# Computed Mutational Analysis of a Two-Helix Minibinder on a YdhG-like Domain

The site considered here poses a mixed chemical problem. Acidic and basic side chains lie close to exposed prolines and aromatic rings, and stretches of backbone offer hydrogen-bonding groups of their own. A binder must therefore satisfy charge and polarity without giving up apolar contact. The target was a YdhG-like domain-containing protein from Actinomycetes, and the binder was a minibinder of 73 residues. Structures and binding effects alike were computed, and none was measured by experiment.

Target sequence: MAAKTQPTDVDPAAYCAGLPTARRREEGARLLALFGEATGAEAVIWGPSIVGYGEDPSPTPGGDTWPRVGFSPRKASISLYGLQGVPGAEEVLARLGKHRLGAGCVYVNGLADVDEEVLAALVALAWRHGEG

Starting binder sequence: SEFSEEEKERLIRKMKFMLDVFFNDLEDKLEEAGDDLTKEEAIQILKETLKEYEPQFMKFAKAFLKMMQQQQQ

Backbone model:
């Protein structure tokens, strides 16, 4: 059975334009551009709310694929996926601005707290690590 | 060990990814339920969310146990 977090055919631009607040709609649009430029990949909506880039194989037999990097503008915070646990990421994160760390993702309250040039560098770093 | 260090790191990184997705989904559901959420309602939301993610949790648990058993051998 497929996991809940699966690629969809939802249009990522329409998804971000439909976010519930003007702030999140603006942040979604900026993040679409930032991640797209940093990765060179197309955005795909995974599950209900993840804007993902790339598709990494499952580390488990018979398991599901996962986006390599991605983001989710949520009510409580913006989640940034795939940006921890790669060489050099800690040093770049130190310059990002206000953030919190989850088990593997990075949380920011909004893009106003974030240096977007640093975020773009972090996304590119994580993207290149996945390429090998 | 049968798992390379790179394979172990990749497994753990994807487990962390899944855990964050689960917790974020749970947080979103609890916030959508509103300020008058009871303990009983919160527990029900947790149970339902755990059911949604159970297949992936089981796949990772099996892989993790296999890795632990091989390290003990």
């Amino acid at each position: 059975m497929a996991a809940k977090t699966q690629p969809t055919d939802v249009d990522p631009a329409a998804y971000c334009a439909g976010l519930p607040t003007a702030r999140r709609r603006e942040e979604g649009a900026r993040l679409l551009a930032l991640f797209g430029e940093a990765t060179g990949a197309e955005a795909v909506i995974w599950g209900p709310s993840i804007v993902g880039y790339g598709e990494d194989p499952s580390p488990t037999p018979g398991g599901d694929t996962w986006p390599r990097v991605g983001f989710s503008p949520r009510k409580a915070s913006i989640s940034l996926y795939g940006l921890q646990g790669v060489p050099g990421a800690e040093e770049v994160l130190a310059r990002l601005g206000k953030h919190r760390l989850g088990a593997g993702c990075v949380y920011v309250n909004g893009l106003a707290d974030v240096d977007e040039e640093v975020l773009a560098a972090l996304v590119a770093l994580a993207w290149r690590h996945g390429e090998g | 060990s049968e798992f390379s260090e790179e394979e172990k790191e990749r497994l753990i990184r994807k487990m962390k990814f899944m855990l964050d997705v689960f917790f974020n989904d749970l947080e979103d559901k609890l916030e959508e339920a509103g300020d008058d959420l009871t303990k009983e309602e919160a527990i029900q939301i947790l149970k339902e969310t755990l059911k949604e993610y159970e297949p992936q949790f089981m796949k990772f648990a099996k892989a993790f146990l296999k890795m632990m058993q091989q390290q003990q051998q």

In the starting model, helix 1 of the binder crossed the target's Pro59, Trp66 and Tyr81 and reached the loop from Gly102 to Cys105. Helix 2 lay against Trp66 and the target's N-terminal segment, including Lys4. Each variant below was compared with the incumbent, the best design at that point.

## 1. p.Phe3Leu + p.Lys16Asn

The first variant altered the N-terminal loop and helix 1 of the binder. Phe3 had no steady contact with the target, whereas Lys16 lay against the target's Ala103. For this binder, p.Phe3Leu + p.Lys16Asn was predicted to help binding, and the variant became the incumbent. Leu3 still made no steady contact. Asn16 stayed against Ala103 and added a side-chain hydrogen bond to that residue's backbone. A small, neutral amide probably suited this backbone better than a lysine, although the pair was not separated.

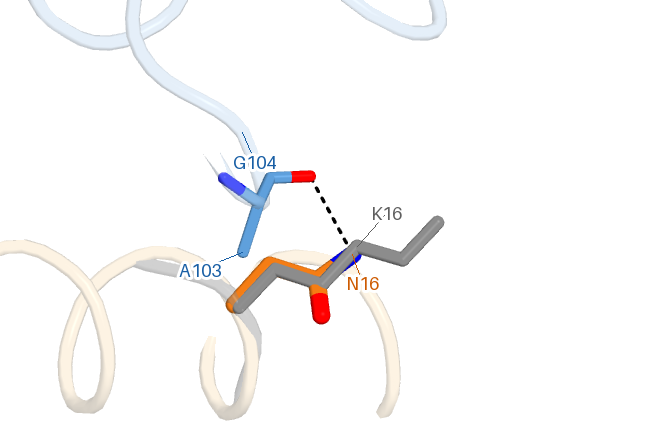
Close-up of p.Lys16Asn beside the target's Ala103 and Gly104, with the old side chain in gray, the new one in orange and the target's residues in blue. The close-ups each come from a single predicted structure, whose polar contacts are dashed; the description keeps to bonds found in a majority of the models.

## 2. p.Val21Ile + p.Asn24Asp

Both mutations fell on helix 1. Val21 packed against the target's Tyr81. Asn24 formed hydrogen bonds with Arg74, Ser79, Tyr81 and Tyr107 and also lay against Arg74 and Tyr107. Given p.Val21Ile + p.Asn24Asp, the model expected improved binding, and these changes were carried forward. Ile21 touched Ile50 as well as Tyr81. The Asp24 side chain kept its hydrogen bonds to Ser79, Tyr81 and Tyr107, while the residue's backbone bonded to Arg74. Elsewhere, the binder's Arg10 gained a hydrogen bond to the backbone of Pro57, but Asp25 lost its salt bridge with Lys4 and Glu27 lost its own with Arg74. The larger aliphatic side chain at position 21 may have helped by extending apolar contact, but the two effects cannot be divided.

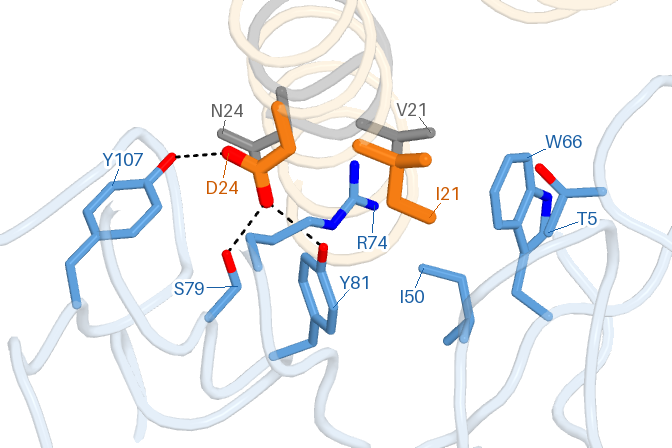
Close-up of p.Val21Ile and p.Asn24Asp, with the target's Ile50, Arg74, Ser79, Tyr81 and Tyr107 among the residues drawn.

## 3. p.Leu3Glu + p.Phe17Tyr

Leu3, in the loop, now rested on the target's Pro59. Phe17, on helix 1, lay against Pro67 and Tyr81. For p.Leu3Glu + p.Phe17Tyr vs. the incumbent, predicted binding was far weaker, and the incumbent was retained. Glu3 made no steady contact. Tyr17 moved to Pro59, Gly104 and Cys105 and formed a side-chain hydrogen bond to the backbone of Gly82. The whole binding pose shifted, and Arg10 lost its hydrogen bond at Pro57. Replacing an apolar side chain with a charged one beside Pro59 was plausibly unfavorable, but the share due to Tyr17 remained unknown.

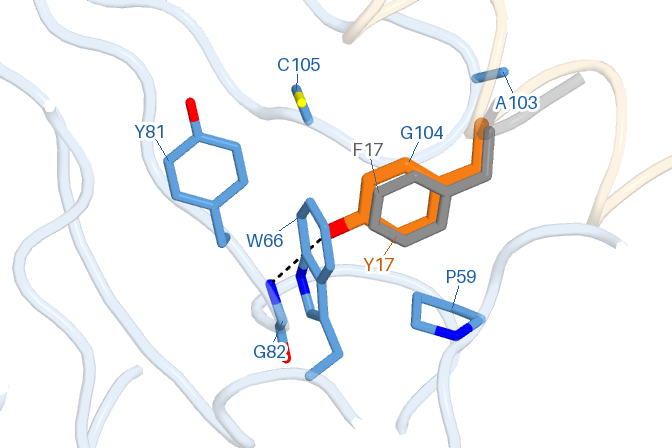
Close-up of p.Phe17Tyr, with the old binder laid onto the new pose and the target's Pro59, Tyr81, Gly82, Gly104 and Cys105 among the residues drawn.

## 4. p.Gln56Glu

Gln56, on helix 2, packed against the target's Ala3 and Trp66. Under p.Gln56Glu, the predicted affinity of the binder did not move appreciably, and the incumbent stood. Glu56 kept both contacts, added Lys4, and formed side-chain hydrogen bonds to the backbone of Lys4 and Thr5. Asp25 of the binder also regained its salt bridge with Lys4. The contacts do not explain why these additions brought no predicted benefit.

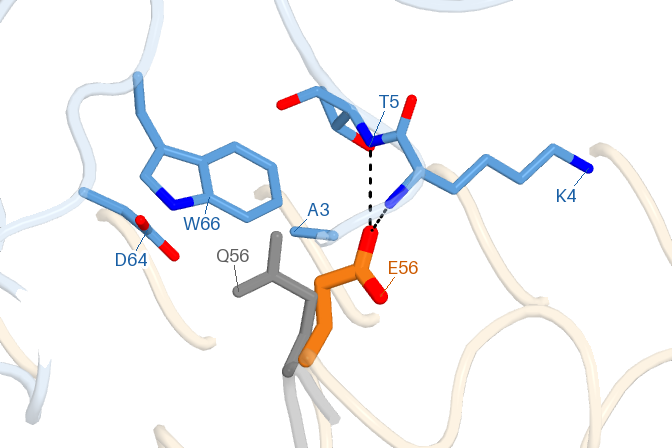
Close-up of p.Gln56Glu near the target's Ala3, Lys4, Thr5, Asp64 and Trp66.

## 5. p.Arg13Glu + p.Glu52Leu

This variant changed one charged residue on each helix. The Arg13 side chain formed hydrogen bonds to the backbone of the target's Gly82 and Gln84, and Glu52 formed a salt bridge with Lys4. Carrying p.Arg13Glu + p.Glu52Leu, the binder formed a predicted interaction weaker than that of the incumbent, which was kept. Glu13 found no steady partner, Leu52 made only marginal contact with Lys4, and neighboring Tyr53 lost its packing there. An uncharged leucine cannot pair with lysine, which may account for part of the loss; the contribution of position 13 was not isolated.

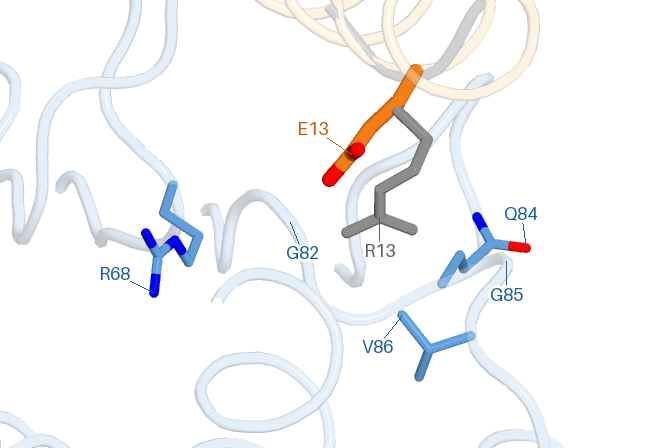
Close-up of p.Arg13Glu near the target's Arg68, Gly82, Gln84, Gly85 and Val86.

## 6. p.Glu9Leu + p.Leu11Lys

On helix 1, Glu9 was hydrogen-bonded to the target's His129, and Leu11 packed against Pro59. For this binder, p.Glu9Leu + p.Leu11Lys was predicted to hinder binding severely, so neither mutation was retained. Leu9 made no steady contact, and Lys11 only grazed Pro59. The binder's Glu7 and Arg10 also lost their contacts with Pro59 and Pro57, although Lys14 and Met15 gained packing on Pro59. The pair placed an apolar side chain where a polar one had bonded and a charged one where an apolar one had packed, a likely but undivided cause.

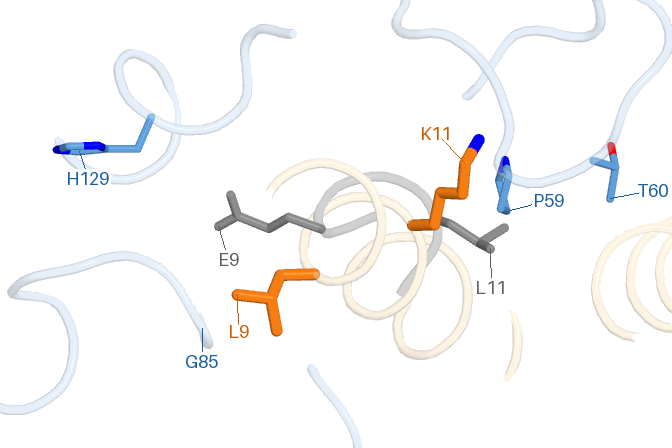
Close-up of p.Glu9Leu and p.Leu11Lys near the target's Pro59, Thr60, Gly85 and His129.

## 7. p.Gln56Phe

Position 56 was tested again, from the same incumbent Gln56 with its contacts to the target's Ala3 and Trp66. Given p.Gln56Phe, the model expected greatly diminished binding, and the incumbent was unchanged. Phe56 retained Trp66 but lost Ala3. On helix 1, contacts from Glu7 to Pro59 and from Arg10 to Pro57 disappeared, while Asp25 gained a salt bridge with Lys4. The local change looks too small to explain so large a predicted loss, and its cause remained unclear.

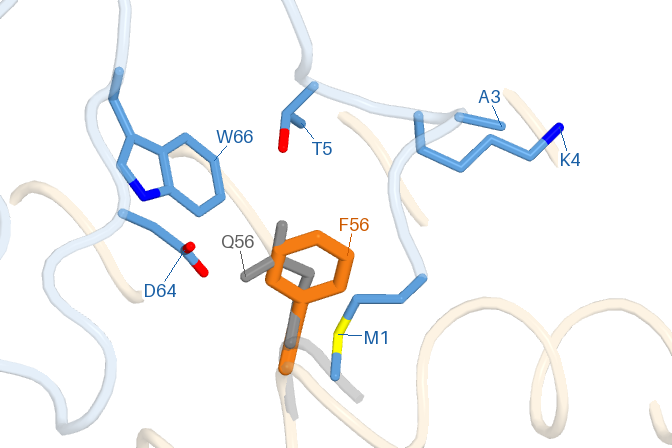
Close-up of p.Gln56Phe near the target's Met1, Ala3, Lys4, Thr5, Asp64 and Trp66.

## 8. p.Glu7Trp + p.Lys62Tyr

Glu7, on helix 1, packed against the target's Pro59, and Lys62, on helix 2, against Pro61. For p.Glu7Trp + p.Lys62Tyr vs. the incumbent, the model predicted far weaker binding, and the incumbent was retained. Trp7 still lay on Pro59, but Tyr62 had only slight contact with Pro61. Lys14 of the binder lost its packing and salt bridge with Asp56, and Arg10 lost its packing on Pro57. The bulk of the new aromatic residues may have disturbed their surroundings, though neither was tested alone.

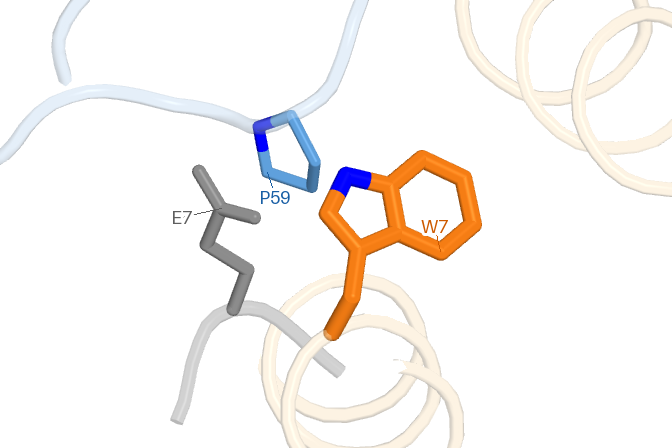
Close-up of p.Glu7Trp beside the target's Pro59.

## 9. p.Lys14Gln

Lys14, on helix 1, packed against the target's Asp56, Ser58 and Trp66. It also formed a salt bridge with Asp56 and a side-chain hydrogen bond to the backbone of Pro67. Under p.Lys14Gln, the predicted affinity of the binder moved clearly upward, and this variant became the incumbent. Gln14 kept its contact with Ser58 and Trp66 and formed side-chain hydrogen bonds to Ser58 and to the backbone of Pro57. Gln56 gained hydrogen bonds to the side chain and backbone of Thr5, whereas Asn16 lost its bond to the backbone of Ala103. A neutral amide appeared to suit this polar stretch better than a charged lysine, even at the cost of a salt bridge.

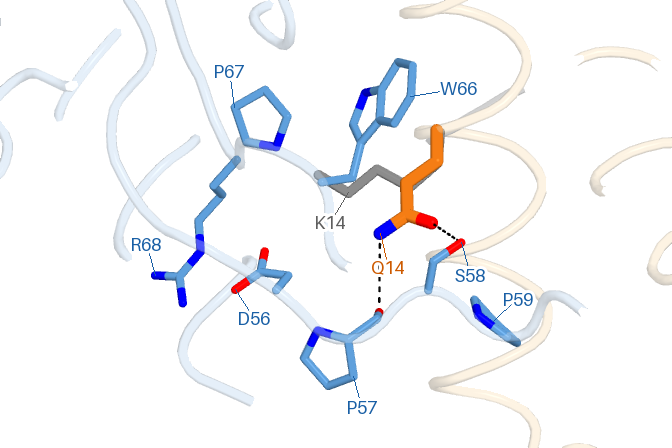
Close-up of p.Lys14Gln near the target's Asp56, Pro57, Ser58, Trp66 and Pro67.

## 10. p.Asp20Leu

Asp20, on helix 1, packed against the target's Tyr81, Ala103 and Cys105, and its side chain formed hydrogen bonds to the backbone of Ala103, Gly104 and Cys105. Carrying p.Asp20Leu, the binder formed a predicted interaction far weaker than that of the incumbent, which remained in place. Leu20 touched only Cys105. Glu9 lost His129, and Ile21 exchanged Tyr81 for Pro48. The probable reason was that leucine's side chain cannot form hydrogen bonds to this loop.

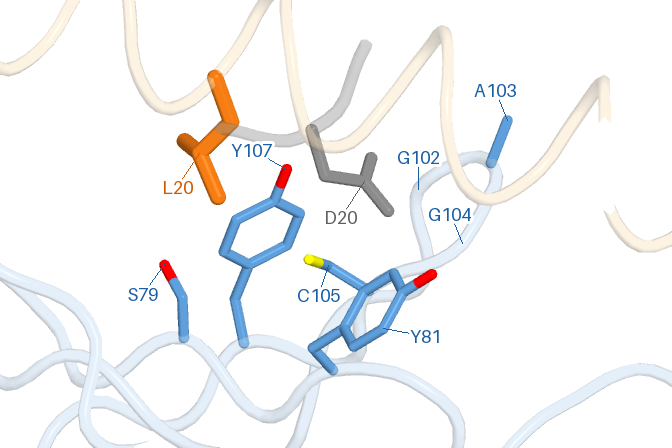
Close-up of p.Asp20Leu near the target's Tyr81, Gly102, Ala103, Gly104 and Cys105.

## 11. p.Tyr53Thr + p.Phe60Leu

Both mutations reduced aromatic residues on helix 2. Tyr53 packed against the target's Lys4, and Phe60 against Thr60 and Trp66. For this binder, p.Tyr53Thr + p.Phe60Leu was predicted to hinder binding, and the incumbent was kept. Thr53 had no steady contact, and Leu60 retained only Trp66. Nearby, Lys59 lost Thr60 and Asp64, and Lys62 lost Pro61. The smaller side chains probably covered less of the target, but their separate effects were not resolved.

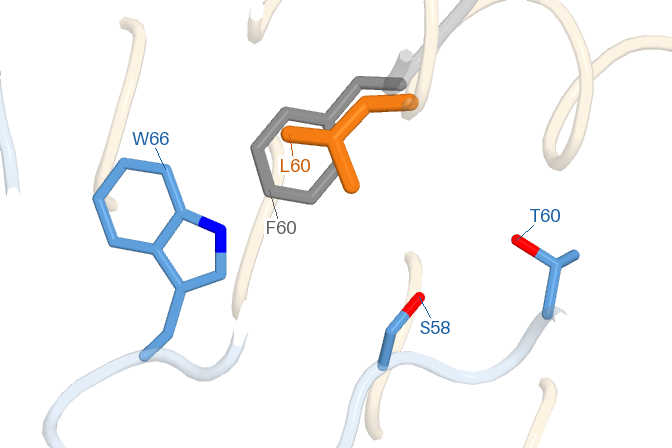
Close-up of p.Phe60Leu near the target's Ser58, Thr60 and Trp66.

## 12. p.Pro55Lys + p.Gln56Phe

Pro55, on helix 2, had only marginal contact with the target's Met1, Ala2 and Ala3. Gln56 packed against Ala3, Thr5 and Trp66 and was hydrogen-bonded to the side chain and backbone of Thr5. Given p.Pro55Lys + p.Gln56Phe, the model expected essentially unaltered binding, and the incumbent stood. Lys55 barely met Met1, while Phe56 packed against Lys4 and Trp66. The same phenylalanine had been strongly unfavorable alone in the earlier incumbent. The new background or the accompanying Lys55 may explain the difference, and the contacts do not decide between them.

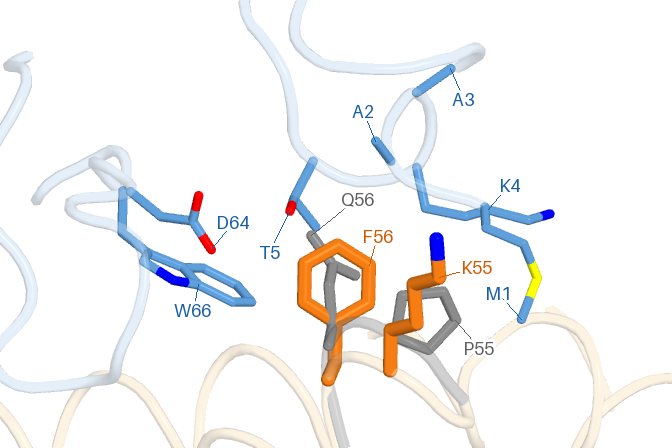
Close-up of p.Pro55Lys and p.Gln56Phe near the target's Met1, Ala3, Lys4, Thr5 and Trp66.

## 13. p.Gln14Asn + p.Asp20Gly

Gln14 was hydrogen-bonded to the target's Ser58 and the backbone of Pro57, and it packed against Ser58 and Trp66. Asp20 held the backbone of Ala103, Gly104 and Cys105. For p.Gln14Asn + p.Asp20Gly vs. the incumbent, predicted binding was weaker, and neither change was adopted. Asn14 still bonded to Ser58, but its backbone partner became Asp56. Gly20 left only slight contacts around the loop. Glycine has no side chain with which to replace the aspartate's hydrogen bonds, a likely contributor, although the effect of Asn14 was not isolated.

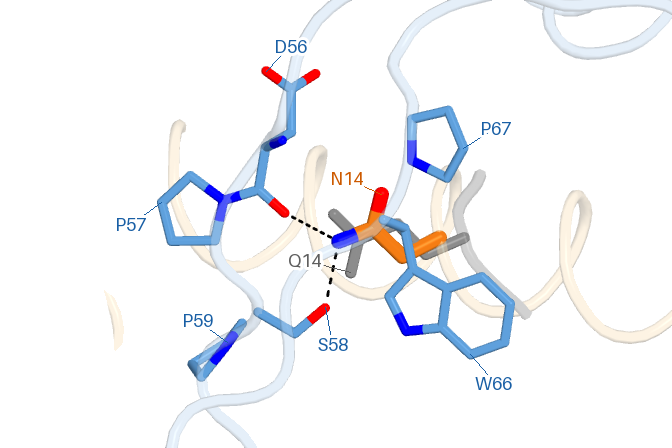
Close-up of p.Gln14Asn near the target's Asp56, Pro57, Ser58, Trp66 and Pro67.

## 14. p.Gln56Trp

Gln56 still packed against the target's Ala3, Thr5 and Trp66 and formed its two kinds of hydrogen bond to Thr5. Under p.Gln56Trp, the predicted affinity of the binder stayed about where it was, and the incumbent was unchanged. Trp56 lost Thr5 but packed against Ala3, Asp64 and Trp66. Its large aromatic surface may have compensated for the missing hydrogen bonds.

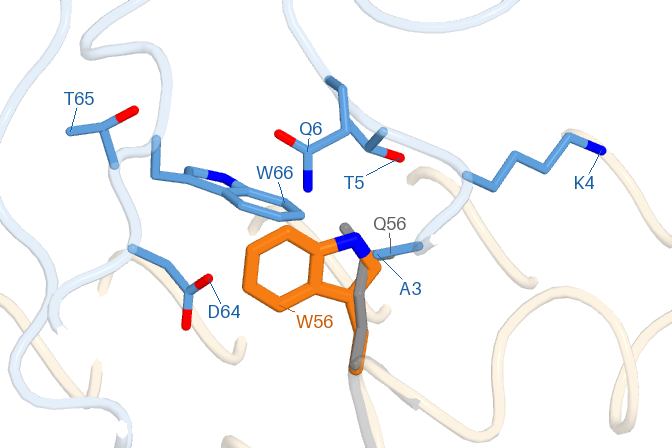
Close-up of p.Gln56Trp near the target's Ala3, Thr5, Asp64 and Trp66.

## 15. p.Lys62Gln

Lys62, on helix 2, packed against the target's Pro61. Carrying p.Lys62Gln, the binder formed a predicted interaction that roughly matched that of the incumbent, which was retained. Gln62 kept the same contact. The positive charge therefore seemed to matter little here, consistent with a neighboring proline that carries no charge.

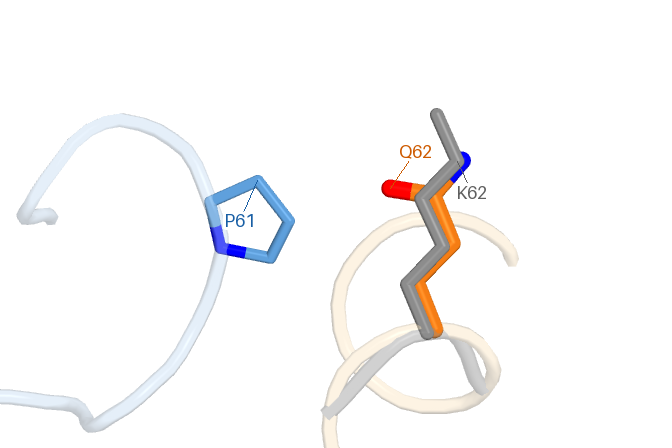
Close-up of p.Lys62Gln beside the target's Pro61.

## 16. p.Arg10Leu + p.Pro55Val

The Arg10 side chain, on helix 1, was hydrogen-bonded to the backbone of the target's Pro57, while Pro55, on helix 2, made marginal contact with Met1, Ala2 and Ala3. For this binder, p.Arg10Leu + p.Pro55Val was predicted to be nearly binding-neutral, and the incumbent was kept. Leu10 packed against Pro59, and Val55 against Met1 and Ala3. New apolar contact may have offset the lost hydrogen bond, but the pair could also conceal opposing effects.

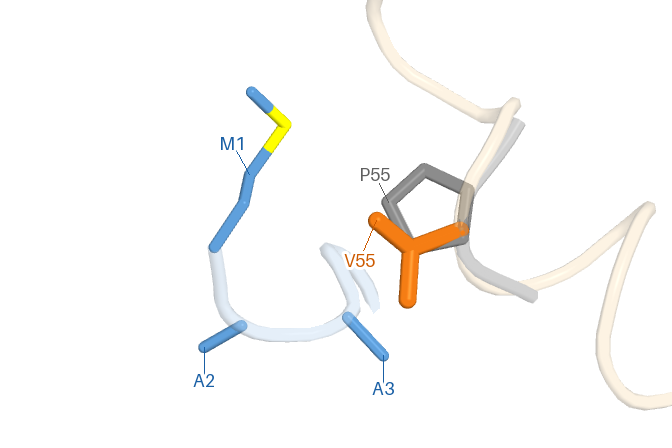
Close-up of p.Pro55Val near the target's Met1, Ala2 and Ala3.

## The final design

The best design overall was the incumbent established by p.Lys14Gln. It combined that mutation with p.Phe3Leu, p.Lys16Asn, p.Val21Ile and p.Asn24Asp, and its predicted binding was far stronger than that of the starting design.

Final binder sequence: SELSEEEKERLIRQMNFMLDIFFDDLEDKLEEAGDDLTKEEAIQILKETLKEYEPQFMKFAKAFLKMMQQQQQ

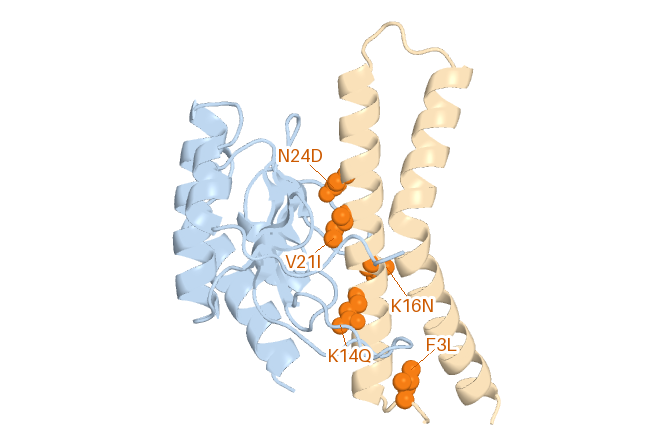
The whole final complex, with the target in pale blue, the binder in pale orange and the side chains that differ from the start as orange spheres.

## What this target wants from a binder

The predictions favor a helix 1 that is polar where it meets backbone and apolar where it meets rings and prolines. Position 20 gave the clearest lesson: an aspartate facing the target's Ala103–Cys105 loop was favored, and leucine there was strongly disfavored. At position 14, a neutral glutamine near Ser58 was favored over lysine. Asn16, Ile21 and Asp24 belonged to favorable pairs, so their individual value remains less certain.

Other positions carry similar doubt. The paired results are consistent with keeping Phe17 near Pro67 and Tyr81, Leu11 on Pro59, Glu9 by His129, and Glu52 and Tyr53 near Lys4, with Phe60 against Trp66. Arg13 and Glu7 also merit caution when changed. Position 62 accepted glutamine, and the changes at positions 10 and 55 were tolerated in combination. Position 56 accepted glutamate and tryptophan, but phenylalanine depended on its context. The predictions thus advise against removing the acidic side chain at position 20, and against assuming that every added contact or salt bridge will strengthen binding.